# Designing a minibinder for a winged helix-turn-helix protein

An arginine on one of the target's helices meets both acidic and aromatic side chains of the starting binder. The target is a winged helix-turn-helix domain-containing protein from Alphaproteobacteria, possibly just one domain of it, and the binder is a helical miniprotein of 92 residues. Every structure and outcome here is a computer prediction, not a measurement.

Target sequence: MPTERLSMRRVREILRLIRDADMPARAVARQLGVAASTVRETVRRFEASGMEWPLPAALNDTALEIP

Starting binder: SSEEEERRLVEMLSPEERRRYEEIARLQDRLDDRPDPELLRRLREAIERFKREFKSPAAIPLLDQFLGDYEYFAEKVRERLERERRRRRGGQ

This is the structural model for those sequences.
Amino acid sequence: MPTERLSMRRVREILRLIRDADMPARAVARQLGVAASTVRETVRRFEASGMEWPLPAALNDTALEIP
Amino acid sequence: SSEEEERRLVEMLSPEERRRYEEIARLQDRLDDRPDPELLRRLREAIERFKREFKSPAAIPLLDQFLGDYEYFAEKVRERLERERRRRRGGQ
Repeated sequence: MPTERLSMRRVREILRLIRDADMPARAVARQLGVAASTVRETVRRFEASGMEWPLPAALNDTALEIP
Repeated sequence: SSEEEERRLVEMLSPEERRRYEEIARLQDRLDDRPDPELLRRLREAIERFKREFKSPAAIPLLDQFLGDYEYFAEKVRERLERERRRRRGGQ
């Protein structure tokens, strides 16, 4: 599948809705207009990165391009 | 968009592939509503069946998505069980 690049703003919003608002991934996907698998992949990549939530406010989009 | 790409792949599926995809999707919906170890096991079995039976150009990338989704749900089930263990042991 083509890689969908999500802005840092979108990644932060996904993580906020999952981690802070405790929303199921399907609901987050509907709210943000992305596939549910994209939401789940974003969360998995964040968790694998070793970064802690909540993210420092100083992070930019490049820092959130999680390998 | 990822929604459009997934829709395109699903449209390419044979009727048999589509039936298995929909079975998996229903299990994922149930796991989103409630992370349950029995549902997780059924999801794993459905994905393994999909992997064995289908090698079409559309099925291969969907399988990759399903494998990632399985890991996501496995973590949610683990987290739920850990929260329940902490409550039983007075972990506040």

Initially, binder helix 1 meets the target's N-terminus and its Gly33 to Ala35 loop, helix 2 lies by target Pro24 and Arg26, and helix 4 runs along target Arg40, Val43, Arg44 and Glu47. Each candidate is made from, and compared with, the best design so far, called the template.

## Y72K

What happens when lysine replaces Tyr72 in binder helix 4?

The candidate is far less likely to bind, by the model. Tyr72 rests against target Ala25, Arg40, Val43 and Arg44, whereas the lysine version cannot be placed reliably. Losing the ring and bringing a positive charge near those arginines probably both hurt.

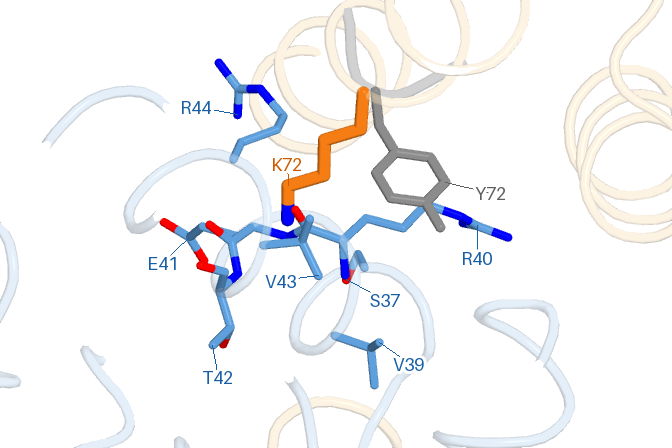
Y72K overlaid on the template's pose near target Arg40, Val43 and Arg44, with the old side chain gray, the new one orange and target residues blue. Throughout, dashed lines are the polar contacts of just the one model drawn; the text goes by what most predictions agree on, which may be fewer bonds.

## D69Y

How does tyrosine fare in place of Asp69 in binder helix 4?

Binding becomes much less likely in the prediction. Asp69 lies against target Arg40 and forms a salt bridge with it. Tyrosine is bulkier and uncharged, which may explain why no dependable arrangement emerges.

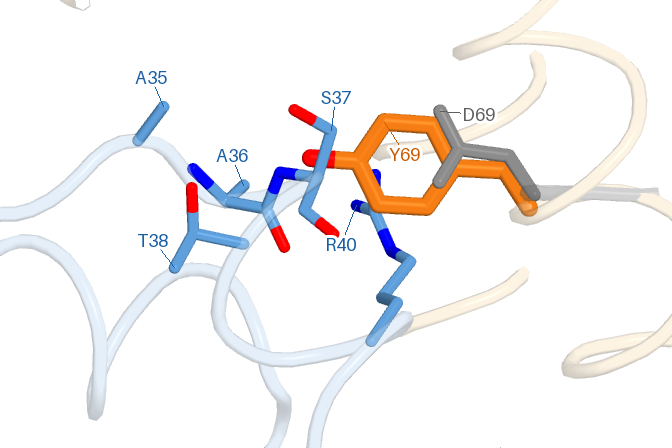
D69Y overlaid on the template's pose, with target Ser37, Thr38 and Arg40.

## E5R

What follows from reversing the charge of Glu5 in binder helix 1?

The model finds binding about as likely as before, and the template stays. Glu5 touches target Met1 and Pro2, while arginine finds no lasting partner. Among other adjustments, binder Asp29 trades its salt bridge to target Arg26 for a backbone hydrogen bond. The Glu5 contacts appear dispensable.

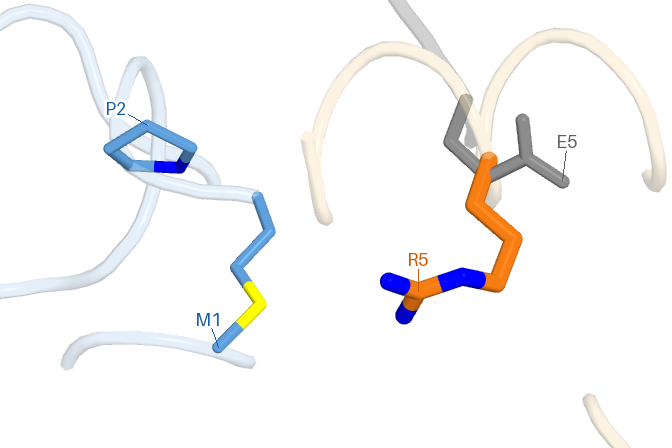
E5R beside target Met1 and Pro2.

## L9F

What does phenylalanine do in place of Leu9 in binder helix 1?

The predicted chance of binding is essentially unchanged, so the substitution is not kept. Unlike leucine, the ring settles against target Met1, but binder Ser2 and Asp32 lose hydrogen bonds to target Glu4 and Arg26, respectively. Gain and loss may cancel.

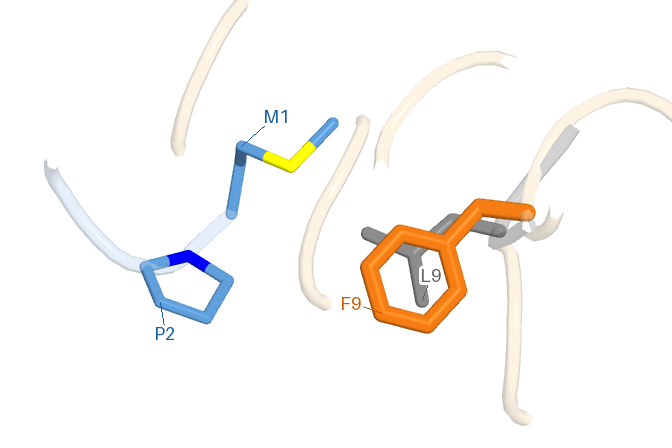
L9F beside target Met1 and Pro2.

## L9K, P61L and D69G

How does the binder respond to L9K in helix 1 with P61L and D69G in helix 4?

It is less likely to bind, by the model, and its placement is uncertain. Binder Leu9 and Pro61 have no consistent target contacts, while glycine removes the Asp69 salt bridge to target Arg40. That loss is a plausible cause, though the substitutions are not separated here.

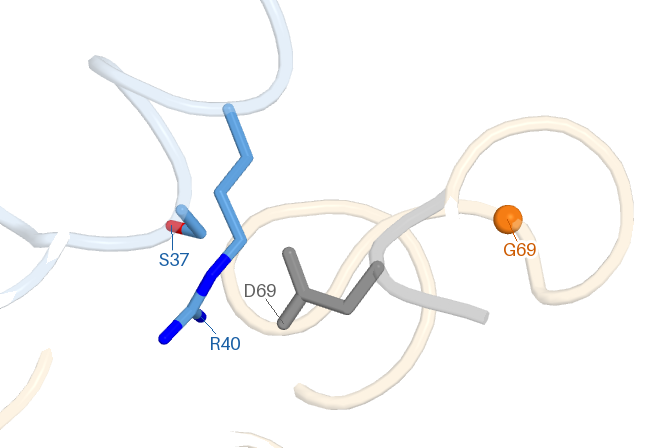
D69G overlaid on the template's pose, with target Ser37 and Arg40.

## Y72F

What if binder Tyr72 gives up only its hydroxyl?

The model rates binding less likely, though the drop is smaller than with lysine. Phenylalanine could in principle cover the same patch around target Ala25 and Val43, yet no trustworthy complex results. The hydroxyl seems to matter, for reasons the contacts do not reveal.

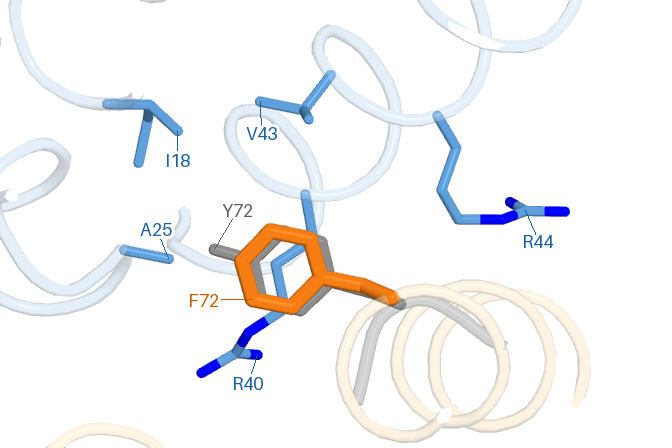
Y72F overlaid on the template's pose, among target Ala25, Arg40, Val43 and Arg44.

## K76R

What comes of exchanging Lys76 for arginine in binder helix 4?

This candidate is far more likely to bind, by the model, and becomes the template. Lysine only grazes target Ile18. Arginine forms a salt bridge with target Glu47, and binder Glu79 gains one with target Arg19. The longer reach of arginine probably completes a complementary charge pattern, outweighing its own closeness to Arg19.

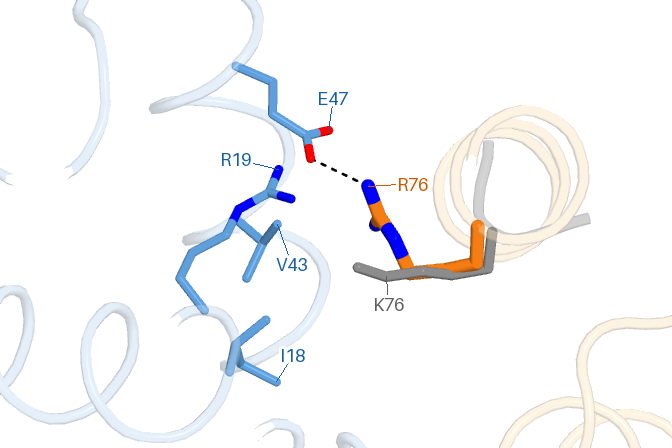
K76R with target Ile18, Arg19, Val43 and Glu47.

## E6M, D29T and Y72D

What is the combined effect of E6M, D29T and Y72D, in binder helices 1, 2 and 4?

The computed likelihood of binding falls sharply. In the template, Glu6 brushes target Ser37, Asp29 leans on target Arg26, and Tyr72 covers its usual patch. The candidate has no reliable placement. Losing the tyrosine is a suspect, but the other changes may contribute.

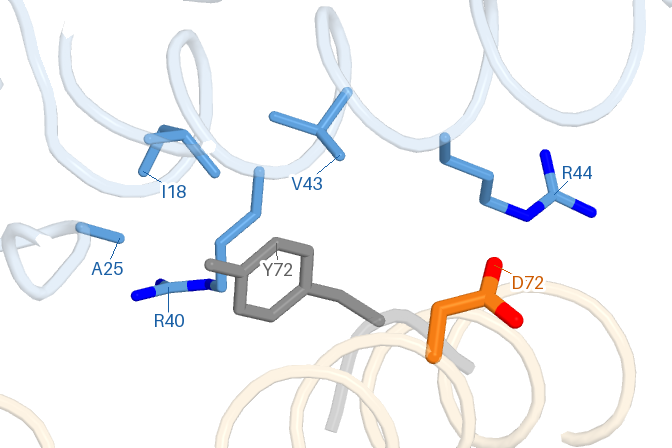
Y72D with target Ala25, Arg40, Val43 and Arg44.

## Q28E, G68D and E75Y

How does Q28E in binder helix 2 work alongside G68D and E75Y in helix 4?

Together they make binding far less likely in the model. Glu28 loses glutamine's faint touch on target Arg40, while Asp68 presses on target Arg44, which glycine only skims. Tyr75 replaces a like-charge encounter with target Glu47 by packing there and on Val43, and hydrogen-bonds to target Arg19. However, the binder shifts, and helix 1 loses contacts with target Glu4, Val34 and Thr38. The local gains may come at the expense of overall fit.

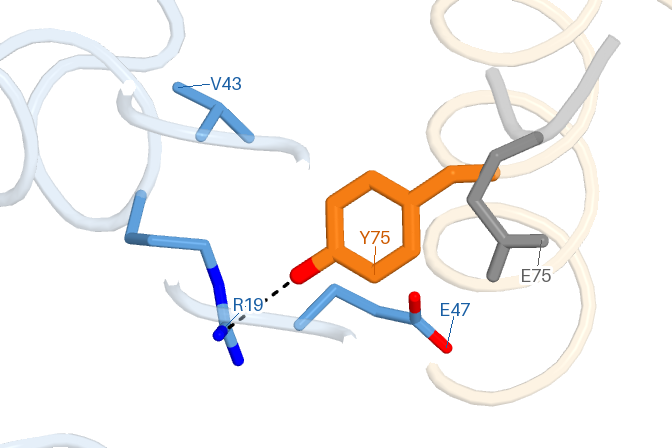
E75Y with target Arg19, Val43 and Glu47.

## Y72D

How does aspartate at binder position 72 fare on its own?

By the model, the candidate is much less likely to bind, and no convincing complex forms. An acid might seem suited to target Arg40 and Arg44, but aspartate probably cannot replace the ring's broad packing. This substitution alone suffices for a large loss.

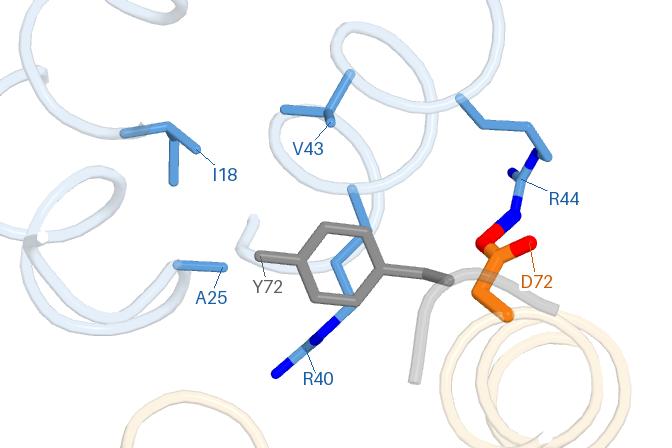
Y72D near target Ile18, Ala25, Arg40, Val43 and Arg44.

## E79D

What happens when Glu79 in binder helix 4 is shortened to aspartate?

Binding is predicted to be less likely. The salt bridge to target Arg19 disappears, while the like charge of target Glu47 stays close. One methylene shorter, the side chain apparently keeps the repulsion without reaching its partner.

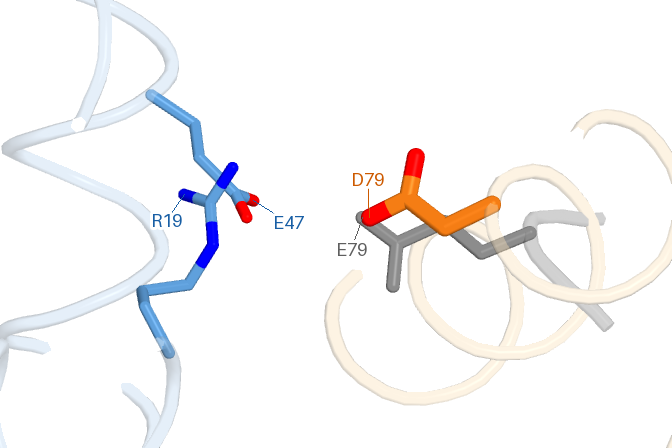
E79D with target Arg19 and Glu47.

## Y72E

What does glutamate do in place of binder Tyr72?

It leaves the candidate far less likely to bind, by the model. Tyrosine's packing around target Arg40 and Val43 gives way to an uncertain placement. The longer acid fares poorly too, suggesting that this patch favors tyrosine's shape over charge pairing.

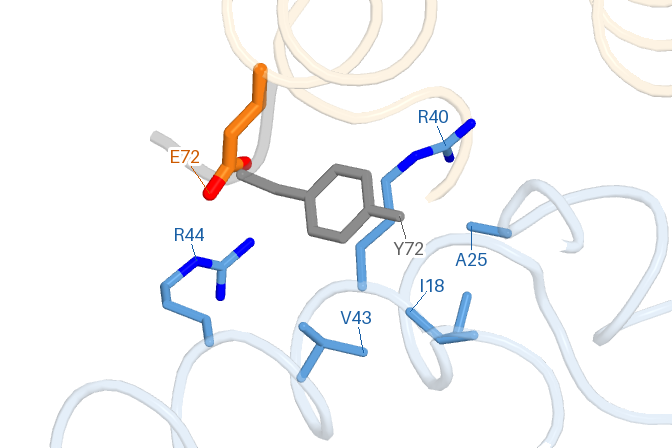
Y72E with target Ala25, Arg40, Val43 and Arg44.

## Q28I

How does isoleucine compare with Gln28 in binder helix 2?

The model finds this candidate more likely to bind, and it becomes the template. Both side chains make only glancing contact with target Arg40. Elsewhere, binder Asp32 loses its salt bridge to that arginine, and helix 1 loses contacts with target Glu4 and Val34. The contacts do not explain the gain.

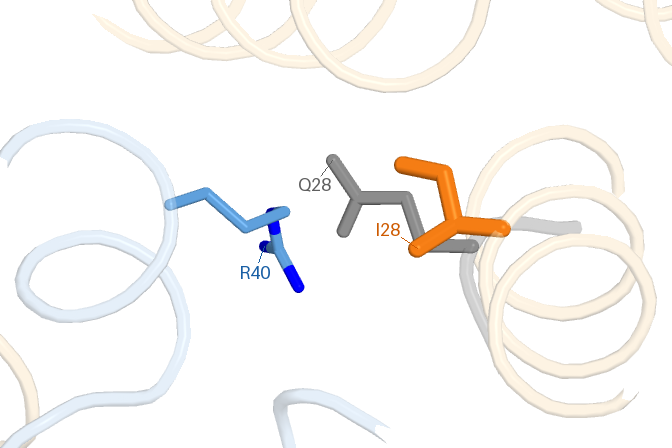
Q28I beside target Arg40.

## E3Q, L62F and F73L

What results from E3Q in binder helix 1 with L62F and F73L in helix 4?

The modelled chance of binding rises, and all three enter the template. Glu3 rests on target Ala35, whereas Gln3 lies against target Gly33 and Val34 and hydrogen-bonds to the Val34 backbone. Phe62 reaches target Met1, where leucine has no stable contact, and Leu73 gives up phenylalanine's contact with target Arg40. Binder Ser2 also gains hydrogen bonds to target Glu4 and Ala35. A closer fit to the target's loops may be responsible, but no single substitution can be credited.

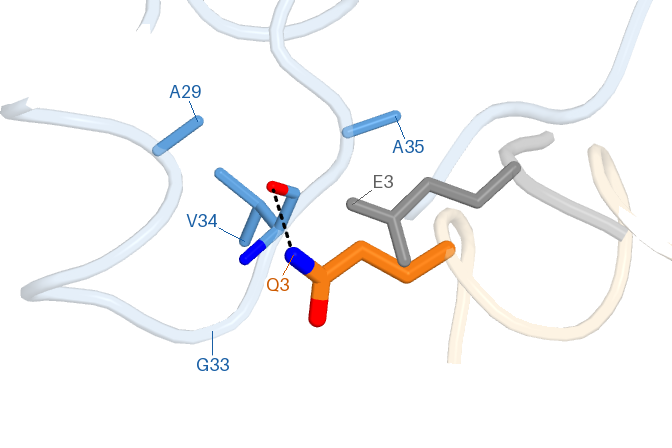
E3Q with target Gly33, Val34 and Ala35.

## D29N, D32N and Y72Q

What if amides replace binder Asp29 and Asp32 in helix 2 and Tyr72 in helix 4?

Binding becomes far less likely, by the model, with no dependable arrangement. In the template, Asp29 forms a salt bridge with target Arg26, and Asp32 hydrogen-bonds to the target backbone at Ala25 and Arg26. Both charges vanish along with the Tyr72 ring, so the cost cannot be apportioned.

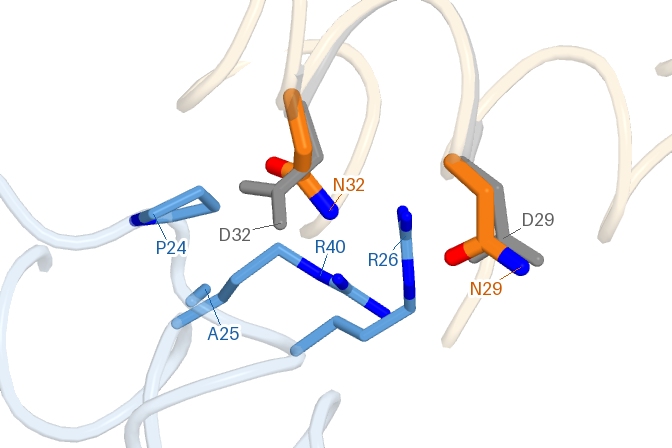
D29N and D32N overlaid on the template's pose, with target Pro24, Ala25, Arg26 and Arg40.

## D32S

How does serine fare in place of binder Asp32?

The prediction makes this candidate much less likely to bind and leaves its position unresolved. Asp32 nestles against target Pro24 and Ala25 and bonds to the backbone of Ala25 and Arg26, where a helix begins. Exposed backbone NH groups at such sites suit a carboxylate, and the shorter, neutral serine is probably a poor replacement.

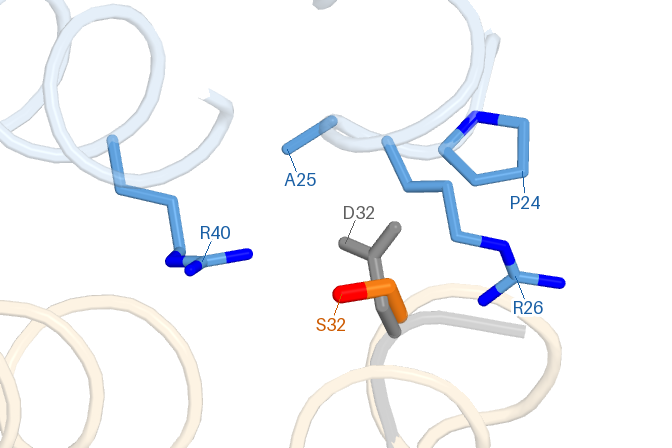
D32S overlaid on the template's pose, with target Pro24, Ala25 and Arg26.

## The resulting design

The best design carries E3Q, Q28I, L62F, F73L and K76R. By the model, it is far more likely to bind than the starting binder, and its interface is confidently predicted.

Final binder: SSQEEERRLVEMLSPEERRRYEEIARLIDRLDDRPDPELLRRLREAIERFKREFKSPAAIPFLDQFLGDYEYLAERVRERLERERRRRRGGQ

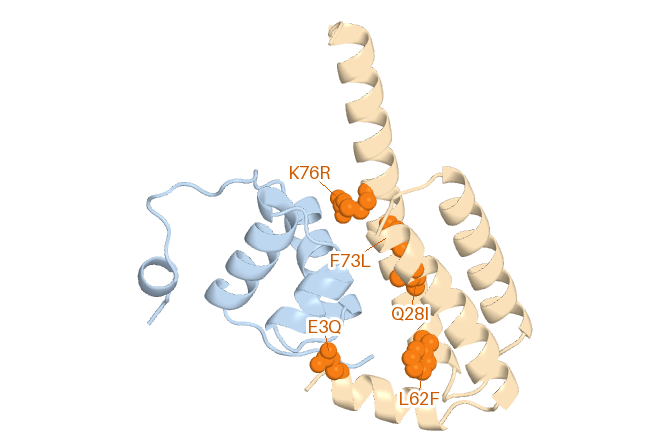
The final complex, with the target pale blue, the binder pale orange and side chains that differ from the start as orange spheres.

## What this target wants

The predictions favor an interface carried by binder helices 2 and 4. Position 72 wants tyrosine against target Ala25, Arg40, Val43 and Arg44, and position 69 wants aspartate for target Arg40. Binder Arg76 and Glu79 supply long, charged side chains for target Glu47 and Arg19. Binder Asp32 caps the target helix starting at Ala25, with binder Asp29 and Asp33 beside target Arg26.

The model also prefers isoleucine at binder position 28 and, as a group, Gln3, Phe62 and Leu73. Binder positions 5 and 9 tolerate the single substitutions tried.

The predictions argue against charged residues or even phenylalanine at binder position 72, removing the acids at 32 or 69, and shortening Glu79. They also caution against added contacts that come with a shift of the whole binder.